Engineer: The target is a plastocyanin/azurin family copper-binding protein from Pseudomonadota.

Target sequence: MLNKSITIFIAFLLSLSASANEMANVSIKKFEFIPKEITVKKGTKIRWTNNEKRQYHNVWFEEQGVPEPDYFFPEEYFEMEFNEVGTFPYRCGPHPKMTGVVIVTD

Starting antibody Fv, numbered sequentially along each chain: VH: EVQLVESGGGLVQPGGSLRLSCAASGFTEGGGRMNWVRQAPGKGLEWVANIFGSEGTTYYVDSVRGRFTISRDNAKNSLYLQMNSLRAEDTAVYYCARIDRGIIYGETTEKTYWGQGTLVTVSS VL: DIQMTQSPSTLSASVGDRVTITCRASQSGIYRLAWYQQKPRKAPKLLIYKASTLQSGVPSRFSGSGSGTEFTLTISSLQPDDFATYYCQQSNITSITFGGGTKVEIK

Backbone model:
């Protein structure tokens, strides 16, 4: 009985993108997050802009256990910096079918 | 530095027309609602109209609906108010105002910018 | 359409007094409540937004409170620079409504 315990030391060259000034944008219109799925590098700021005519929304990372954030009106925004690698689904609080995903990579 | 500067006020007869302008400078980002707010002599503040972004959605107080038209020219960073069928009760100082609101890291922020105002007098 | 009823319309006070101004909305709803200060022949200045959040650069003697339909601006110890007219303001998706104003005068 030989179970192979292979310890692989991978010398991982971390190419850290040090650009903390990058901004990605998600538009909110017709009860949709556009794009629905967005992939960004670690350290990116994302701005959600409400482009509805008459509807407030919010951006709620409910699965992360955070409280529901304040609403923002047309022409207003919600902004957040993403500093951890992972997959972060979110939704609008008042509109449960209105969903999106942030994917953060190295 | 951020500035809003109104112009185009003056004396006009009832039934006449006037066009107000507001030059915006020093803003690092577009968006936000642009507004006209007026104040009759010795009276309180009254919101008149706003215009959203480049798509141009507009709202008006009932007393000016159909007579006033708000517009913007993004290339010139300018806001306008076309005032037609003017009445004595339209006499006021007219302010250009921008209200920027957002939520940054879970905290609501608000910044407001006002011009110095331009006087419109509607009198026979 | 939300109307804002502000009281009192005029208030006489001395330097050092605690001043309280109230504002009542005609109905509840989703809107934002702000307080502005205005001096003669000048544009309004934002003091407080979201009912109770003090704007940057505004002295800590100003505070706001309230929710729903009842809101209060308090000046804890009136200073000479505080003699002015104060307005509450609601804003919702479509419109903005100001209260009638409160003129704070020297006694």

All structures and effects on binding here are computed, not measured.

Engineer: Does the H:Y105→V mutant lose predicted affinity? This CDR-H3 tyrosine lies against the target's M80 and E81, and its backbone hydrogen-bonds to that of E79.

Analyst: No, predicted affinity is preserved, and the baseline stays. Valine keeps the backbone bond but gives up the side-chain packing, while H:I104 loses contact with Y77 and L:I30 with Y71. The ring appears dispensable.

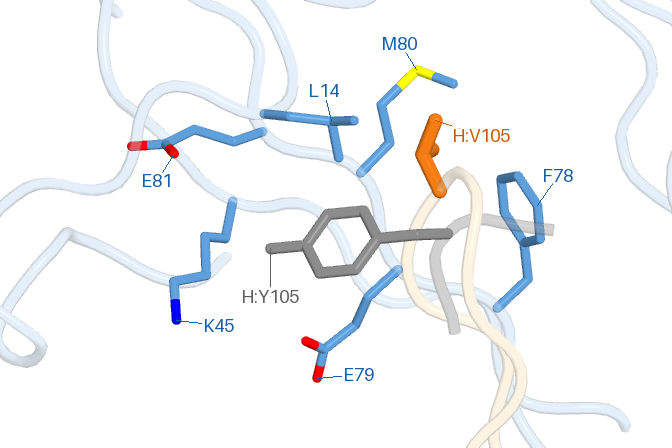
H:Y105→V near target E79, M80 and E81, with the old side chain gray, the new one orange and target residues blue. These views use one predicted model apiece and draw its polar contacts as dashes; the text counts only contacts that most of the models share.

Engineer: Is H:F52→R a favourable change? The CDR-H2 phenylalanine rests on target P74 and E75.

Analyst: It is predicted to be neutral, so we keep phenylalanine. Arginine retains both contacts, adds packing against K53 and hydrogen-bonds to the backbones of E52 and K53. The cost of taking a charged group out of water may offset those bonds.

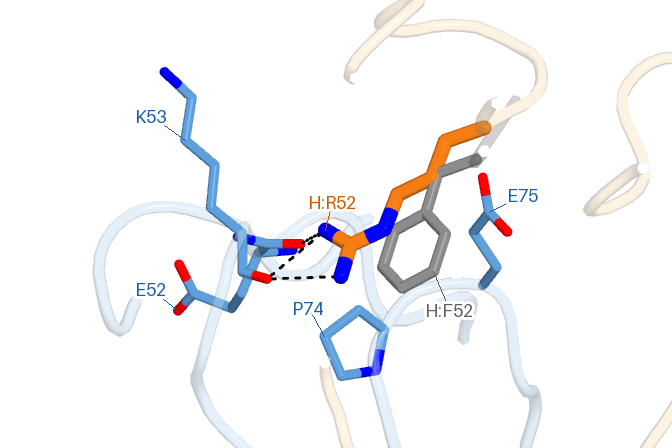
H:F52→R with target E52, K53, P74 and E75.

Engineer: Does H:T57→E reduce binding? This CDR-H2 threonine only grazes target K53.

Analyst: No, it increases predicted binding and becomes the baseline. The longer glutamate settles against K53. Its negative charge probably suits this loop, where K53 and R54 are both positive.

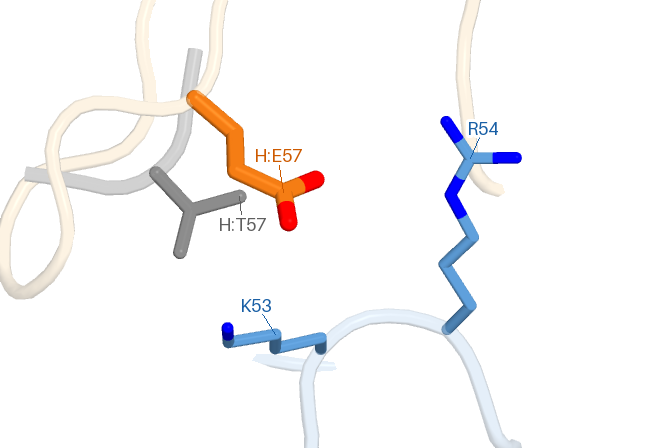
H:T57→E beside target K53 and R54.

Engineer: Would you expect H:G102→Q to help engage the target? The CDR-H3 glycine hardly reaches Y77.

Analyst: No, modelled engagement seems unaffected, and the baseline stands. Glutamine lies against Y77, but H:I104 loses its own contact with that ring, so one contact may simply replace another.

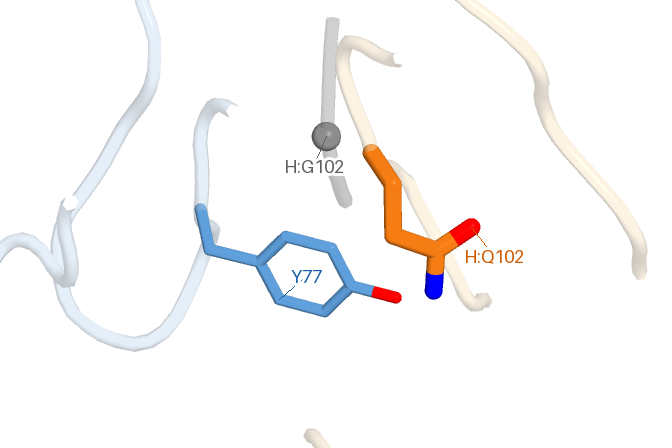
H:G102→Q beside target Y77.

Engineer: Do H:F52→Y, H:I104→V and L:R32→Y together make a better or a worse binder? H:F52 now touches K53, P74 and E75, and H:I104 touches Y77 and E79. In CDR-L1, L:R32 lies on F73, hydrogen-bonds to the Y71 backbone and forms a salt bridge with E76.

Analyst: A far worse one by prediction, so all three are dropped. The mutant cannot be placed reliably on the target, leaving no new contacts to read. Losing the positive charge opposite E76 is a plausible cause, but the substitutions cannot be separated.

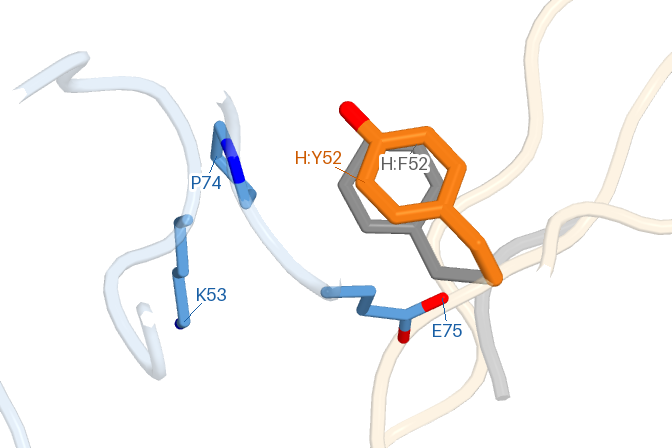
H:F52→Y, overlaid on the earlier design's pose, with target K53, P74 and E75.

Engineer: Should I prioritize a mutant combining H:Y59→Q, H:I103→W and H:Y105→H? H:Y59 in CDR-H2 leans on R54. H:I103 nestles against D70, F72 and F78 and pairs its backbone with Y77 and E79, while H:Y105 still meets E79, M80 and E81.

Analyst: No, deprioritize it; predicted binding falls and the baseline stays. Its position on the target is also uncertain. Tryptophan may be too bulky for the isoleucine's place and disturb the backbone pairing, though either other substitution could contribute.

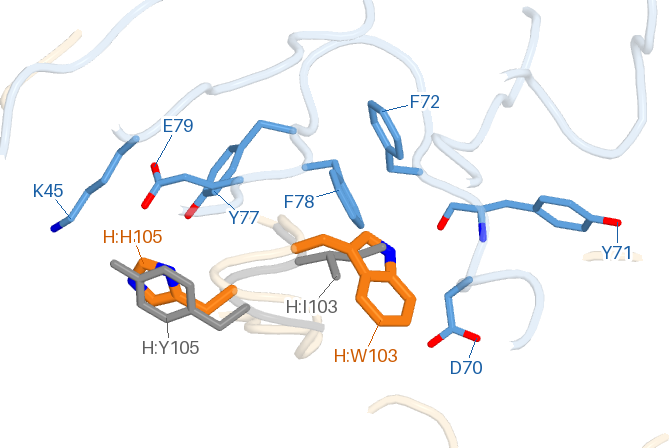
H:I103→W and H:Y105→H, overlaid on the earlier design's pose, near target D70, F72, Y77, F78 and E79.

Engineer: Does a mutant with H:Y59→N, H:Y105→T and L:S91→N lose affinity? The tyrosines have those same contacts, and L:S91 in CDR-L3 just brushes F73.

Analyst: No, predicted affinity is preserved, with no change of baseline. H:N59 only skims R54, H:T105 keeps just the backbone bond to E79, and L:N91 remains marginal to F73. Neither tyrosine ring seems essential, although opposing effects could cancel.

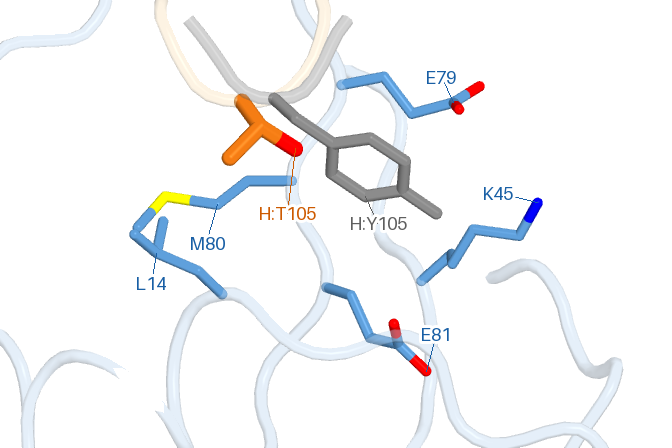
H:Y105→T near target E79, M80 and E81.

Engineer: Is H:Y105→A favourable? Again, the tyrosine packs against M80 and E81 and bonds to the E79 backbone.

Analyst: Yes, the prediction is strongly favourable, and this is the new baseline. Alanine keeps only the backbone bond. So do valine and threonine, so contacts alone do not explain the gain. Perhaps a small, unbranched side chain lets the loop sit more comfortably along the target's strand.

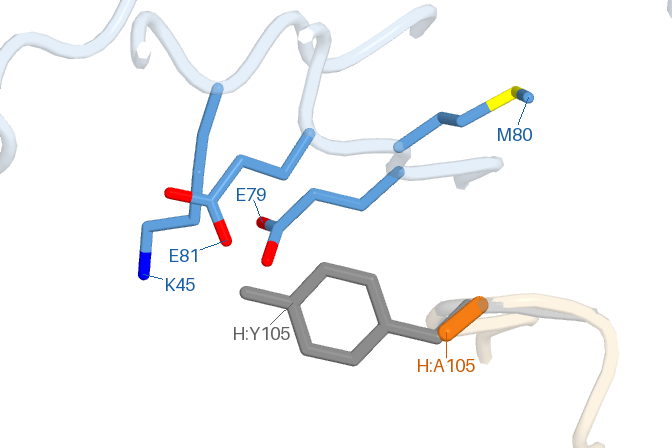
H:Y105→A near target K45, E79, M80 and E81.

Engineer: Do H:F52→I, H:I99→F and L:Y31→M together reduce binding? H:F52 rests on P74 and E75, H:I99 in CDR-H3 has no lasting target contact, and L:Y31 in CDR-L1 grazes F73.

Analyst: No, predicted binding increases, and all three join the baseline. H:I52 keeps P74, H:F99 brushes E76, and L:M31 fits against Y56 and F73. H:G32 gains a backbone hydrogen bond to E75, and H:R33 comes to rest on F73 and E76. Meanwhile H:R101 loses its salt bridge to E76, H:I104 leaves Y77, and L:I30 leaves Y56. Flexible methionine may suit the aromatic patch, and a smaller residue at H:52 may admit CDR-H1, but no single substitution can take the credit.

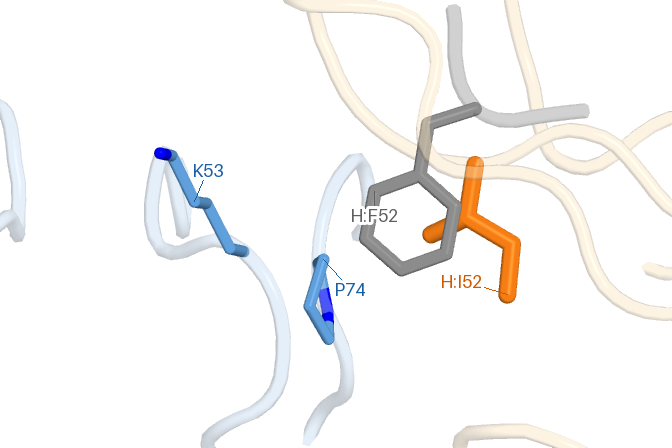
H:F52→I with target K53 and P74, the old binder overlaid on the new pose.

Engineer: Would you expect H:G106→A to help? This CDR-H3 glycine makes only slight contact with F78.

Analyst: No, it is expected to hinder engagement severely, so glycine stays. Alanine is just as marginal to F78, but H:R101 loses its backbone-mediated hydrogen bonds with Y71 and E76 and gains a salt bridge to D70. Glycine may allow a loop shape that even a methyl group disturbs.

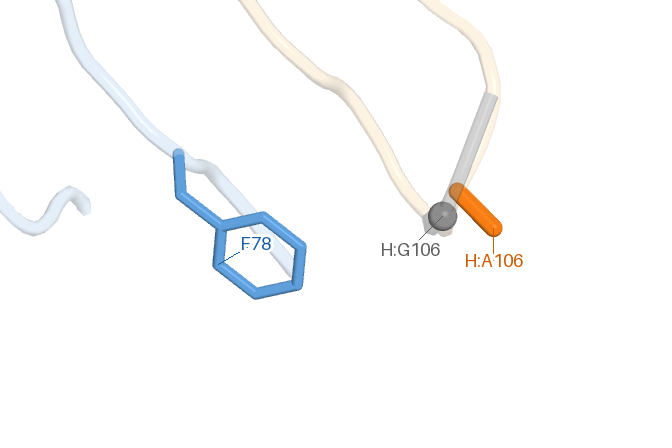
H:G106→A beside target F78.

Engineer: Does L:N92→G make a better or a worse binder? The CDR-L3 asparagine sits at the fringe of F73.

Analyst: Neither; the prediction stays comparable, and we keep asparagine. Glycine grazes F73 too, which suggests that this side chain contributes little.

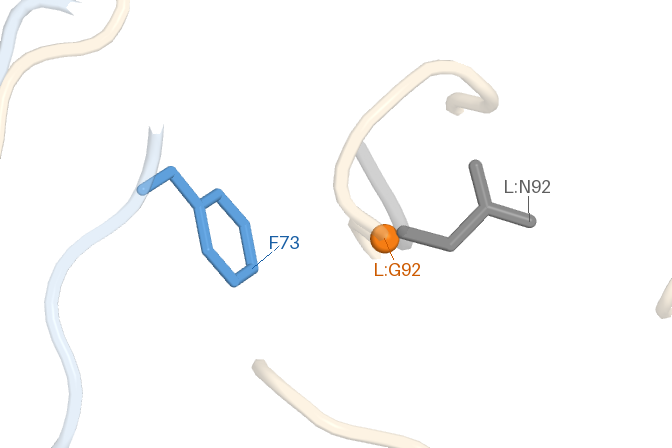
L:N92→G beside target F73.

Engineer: Should I prioritize H:G32→K with H:S54→D and L:R32→F? H:G32 in CDR-H1 and H:S54 in CDR-H2 each hydrogen-bond to E75 through the backbone. L:R32 lies on F73 and pairs with E76.

Analyst: No, deprioritize it; predicted binding falls sharply, and the baseline stands. Both bonds to E75 go: H:K32 merely packs against it, and H:D54 skims it and N51. L:F32 keeps F73 but cannot form the salt bridge. H:R101 trades its hydrogen bonds with Y71 and E76 for a salt bridge to E76, H:Y59 loses a hydrogen bond to R54, and H:I104 regains Y77. Adding an acid and removing an arginine near two glutamates looks unhelpful, but the blame cannot be divided.

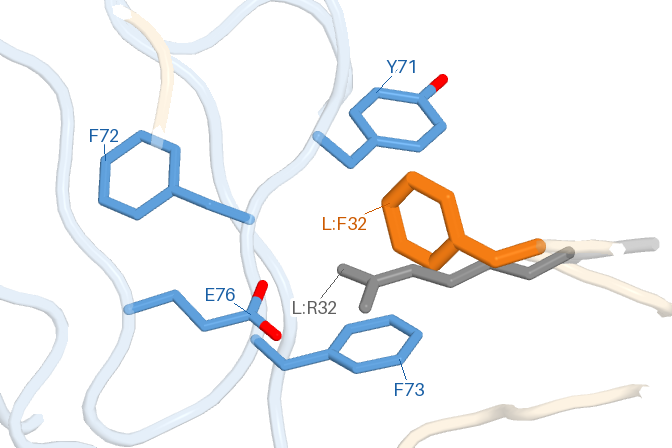
L:R32→F with target Y71, F72, F73 and E76.

Engineer: Does the L:I96→L mutant lose affinity? This CDR-L3 isoleucine has no stable contact with the target.

Analyst: Yes, much predicted affinity is lost, so isoleucine stays. Leucine makes no stable contact either, yet the bonds from H:G32 to E75 and H:R101 to Y71 disappear, as does a salt bridge from H:E57 to R54. H:I104 regains Y77. The effect is presumably indirect, perhaps through packing between the two antibody chains.

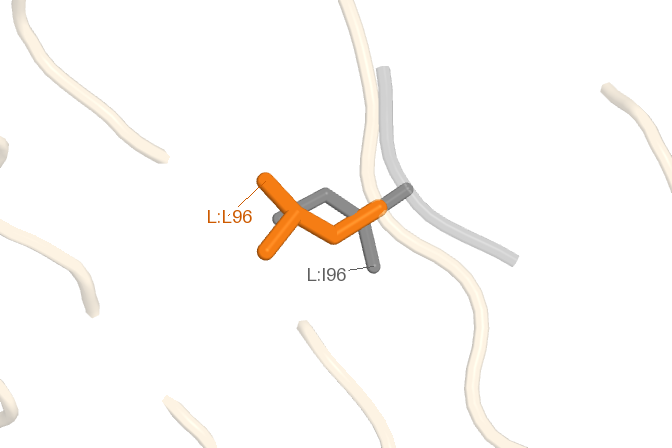
L:I96→L, with no target residue close enough to be drawn.

Engineer: Is H:I52→R favourable? The isoleucine rests on P74.

Analyst: No, it is predicted to be strongly unfavourable, and we keep isoleucine. Arginine again bonds to the E52 and K53 backbones, and it forms a salt bridge with E75, while H:I104 regains Y77. But the P74 contact goes, along with H:G32's bond to E75 and H:R33's packing on F73 and E76. Arginine is neutral against phenylalanine in the earlier design, which lacks those CDR-H1 contacts, so disrupting them may be the cost here.

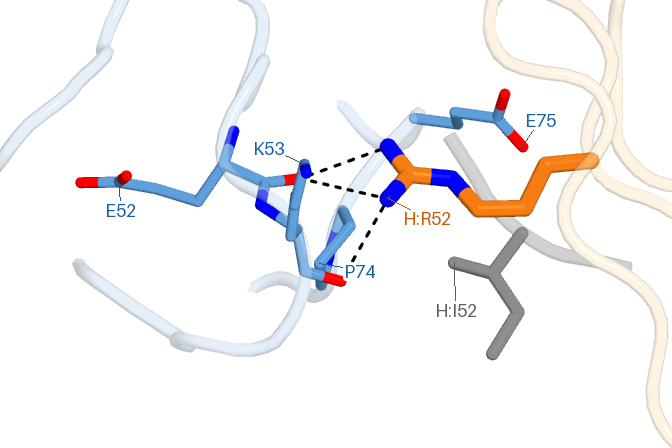
H:I52→R with target E52, K53, P74 and E75.

Engineer: Does H:S54→R reduce binding? The serine has that backbone hydrogen bond to E75.

Analyst: Yes, it greatly reduces predicted binding, so serine stays. Despite its opposite charge, arginine hardly meets E75. H:R101 loses its hydrogen bonds with Y71 and E76, though H:I104 regains Y77. Aspartate here also lacks the E75 bond, so local geometry probably matters more than charge.

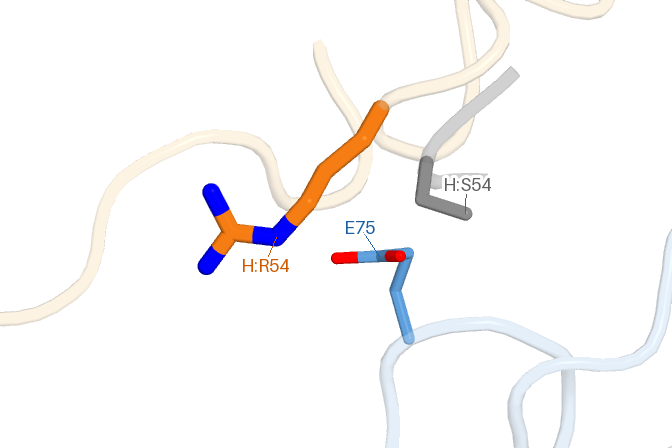
H:S54→R beside target E75.

Engineer: Which design comes out best overall?

Analyst: The one carrying H:F52→I, H:T57→E, H:I99→F, H:Y105→A and L:Y31→M. It is predicted to bind far better than the start, with moderate confidence in the modelled interface.

Final sequences: VH: EVQLVESGGGLVQPGGSLRLSCAASGFTEGGGRMNWVRQAPGKGLEWVANIIGSEGETYYVDSVRGRFTISRDNAKNSLYLQMNSLRAEDTAVYYCARFDRGIIAGETTEKTYWGQGTLVTVSS VL: DIQMTQSPSTLSASVGDRVTITCRASQSGIMRLAWYQQKPRKAPKLLIYKASTLQSGVPSRFSGSGSGTEFTLTISSLQPDDFATYYCQQSNITSITFGGGTKVEIK

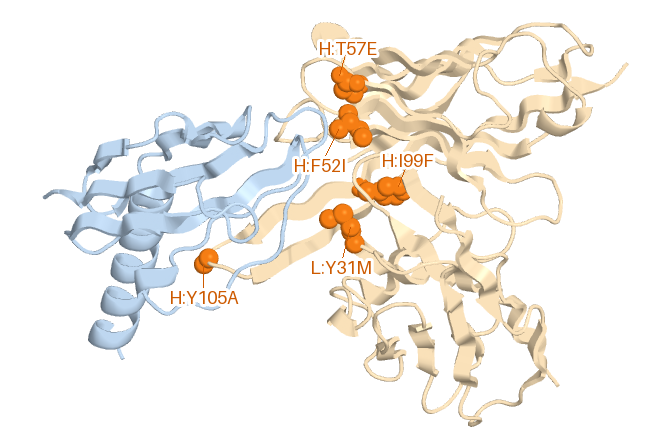
The whole final complex, with the target pale blue, the binder pale orange and side chains that differ from the start as orange spheres.

Engineer: What does this target want from a binder?

Analyst: The predictions favour a CDR-H3 that pairs its backbone with the target's Y77 and E79, with isoleucine at H:103 against F72 and F78, alanine at H:105 and glycine at H:106. The patch of Y56, F73 and P74 takes aliphatic side chains, supplied by L:M31, L:I93 and H:I52.

E75 is held by backbone hydrogen bonds from the small residues H:G32, H:G53 and H:S54. The best design also sets L:R32 and H:R101 against E76, L:K50 against D70, and H:E57 against the basic K53 and R54.

The predictions argue against arginine at H:52 or H:54 in this design, and against even modest changes to H:G106 or L:I96, which seem to support other residues' contacts. Replacing L:R32 with an aromatic or enlarging H:I103 also looks risky, though that evidence comes only from combined substitutions.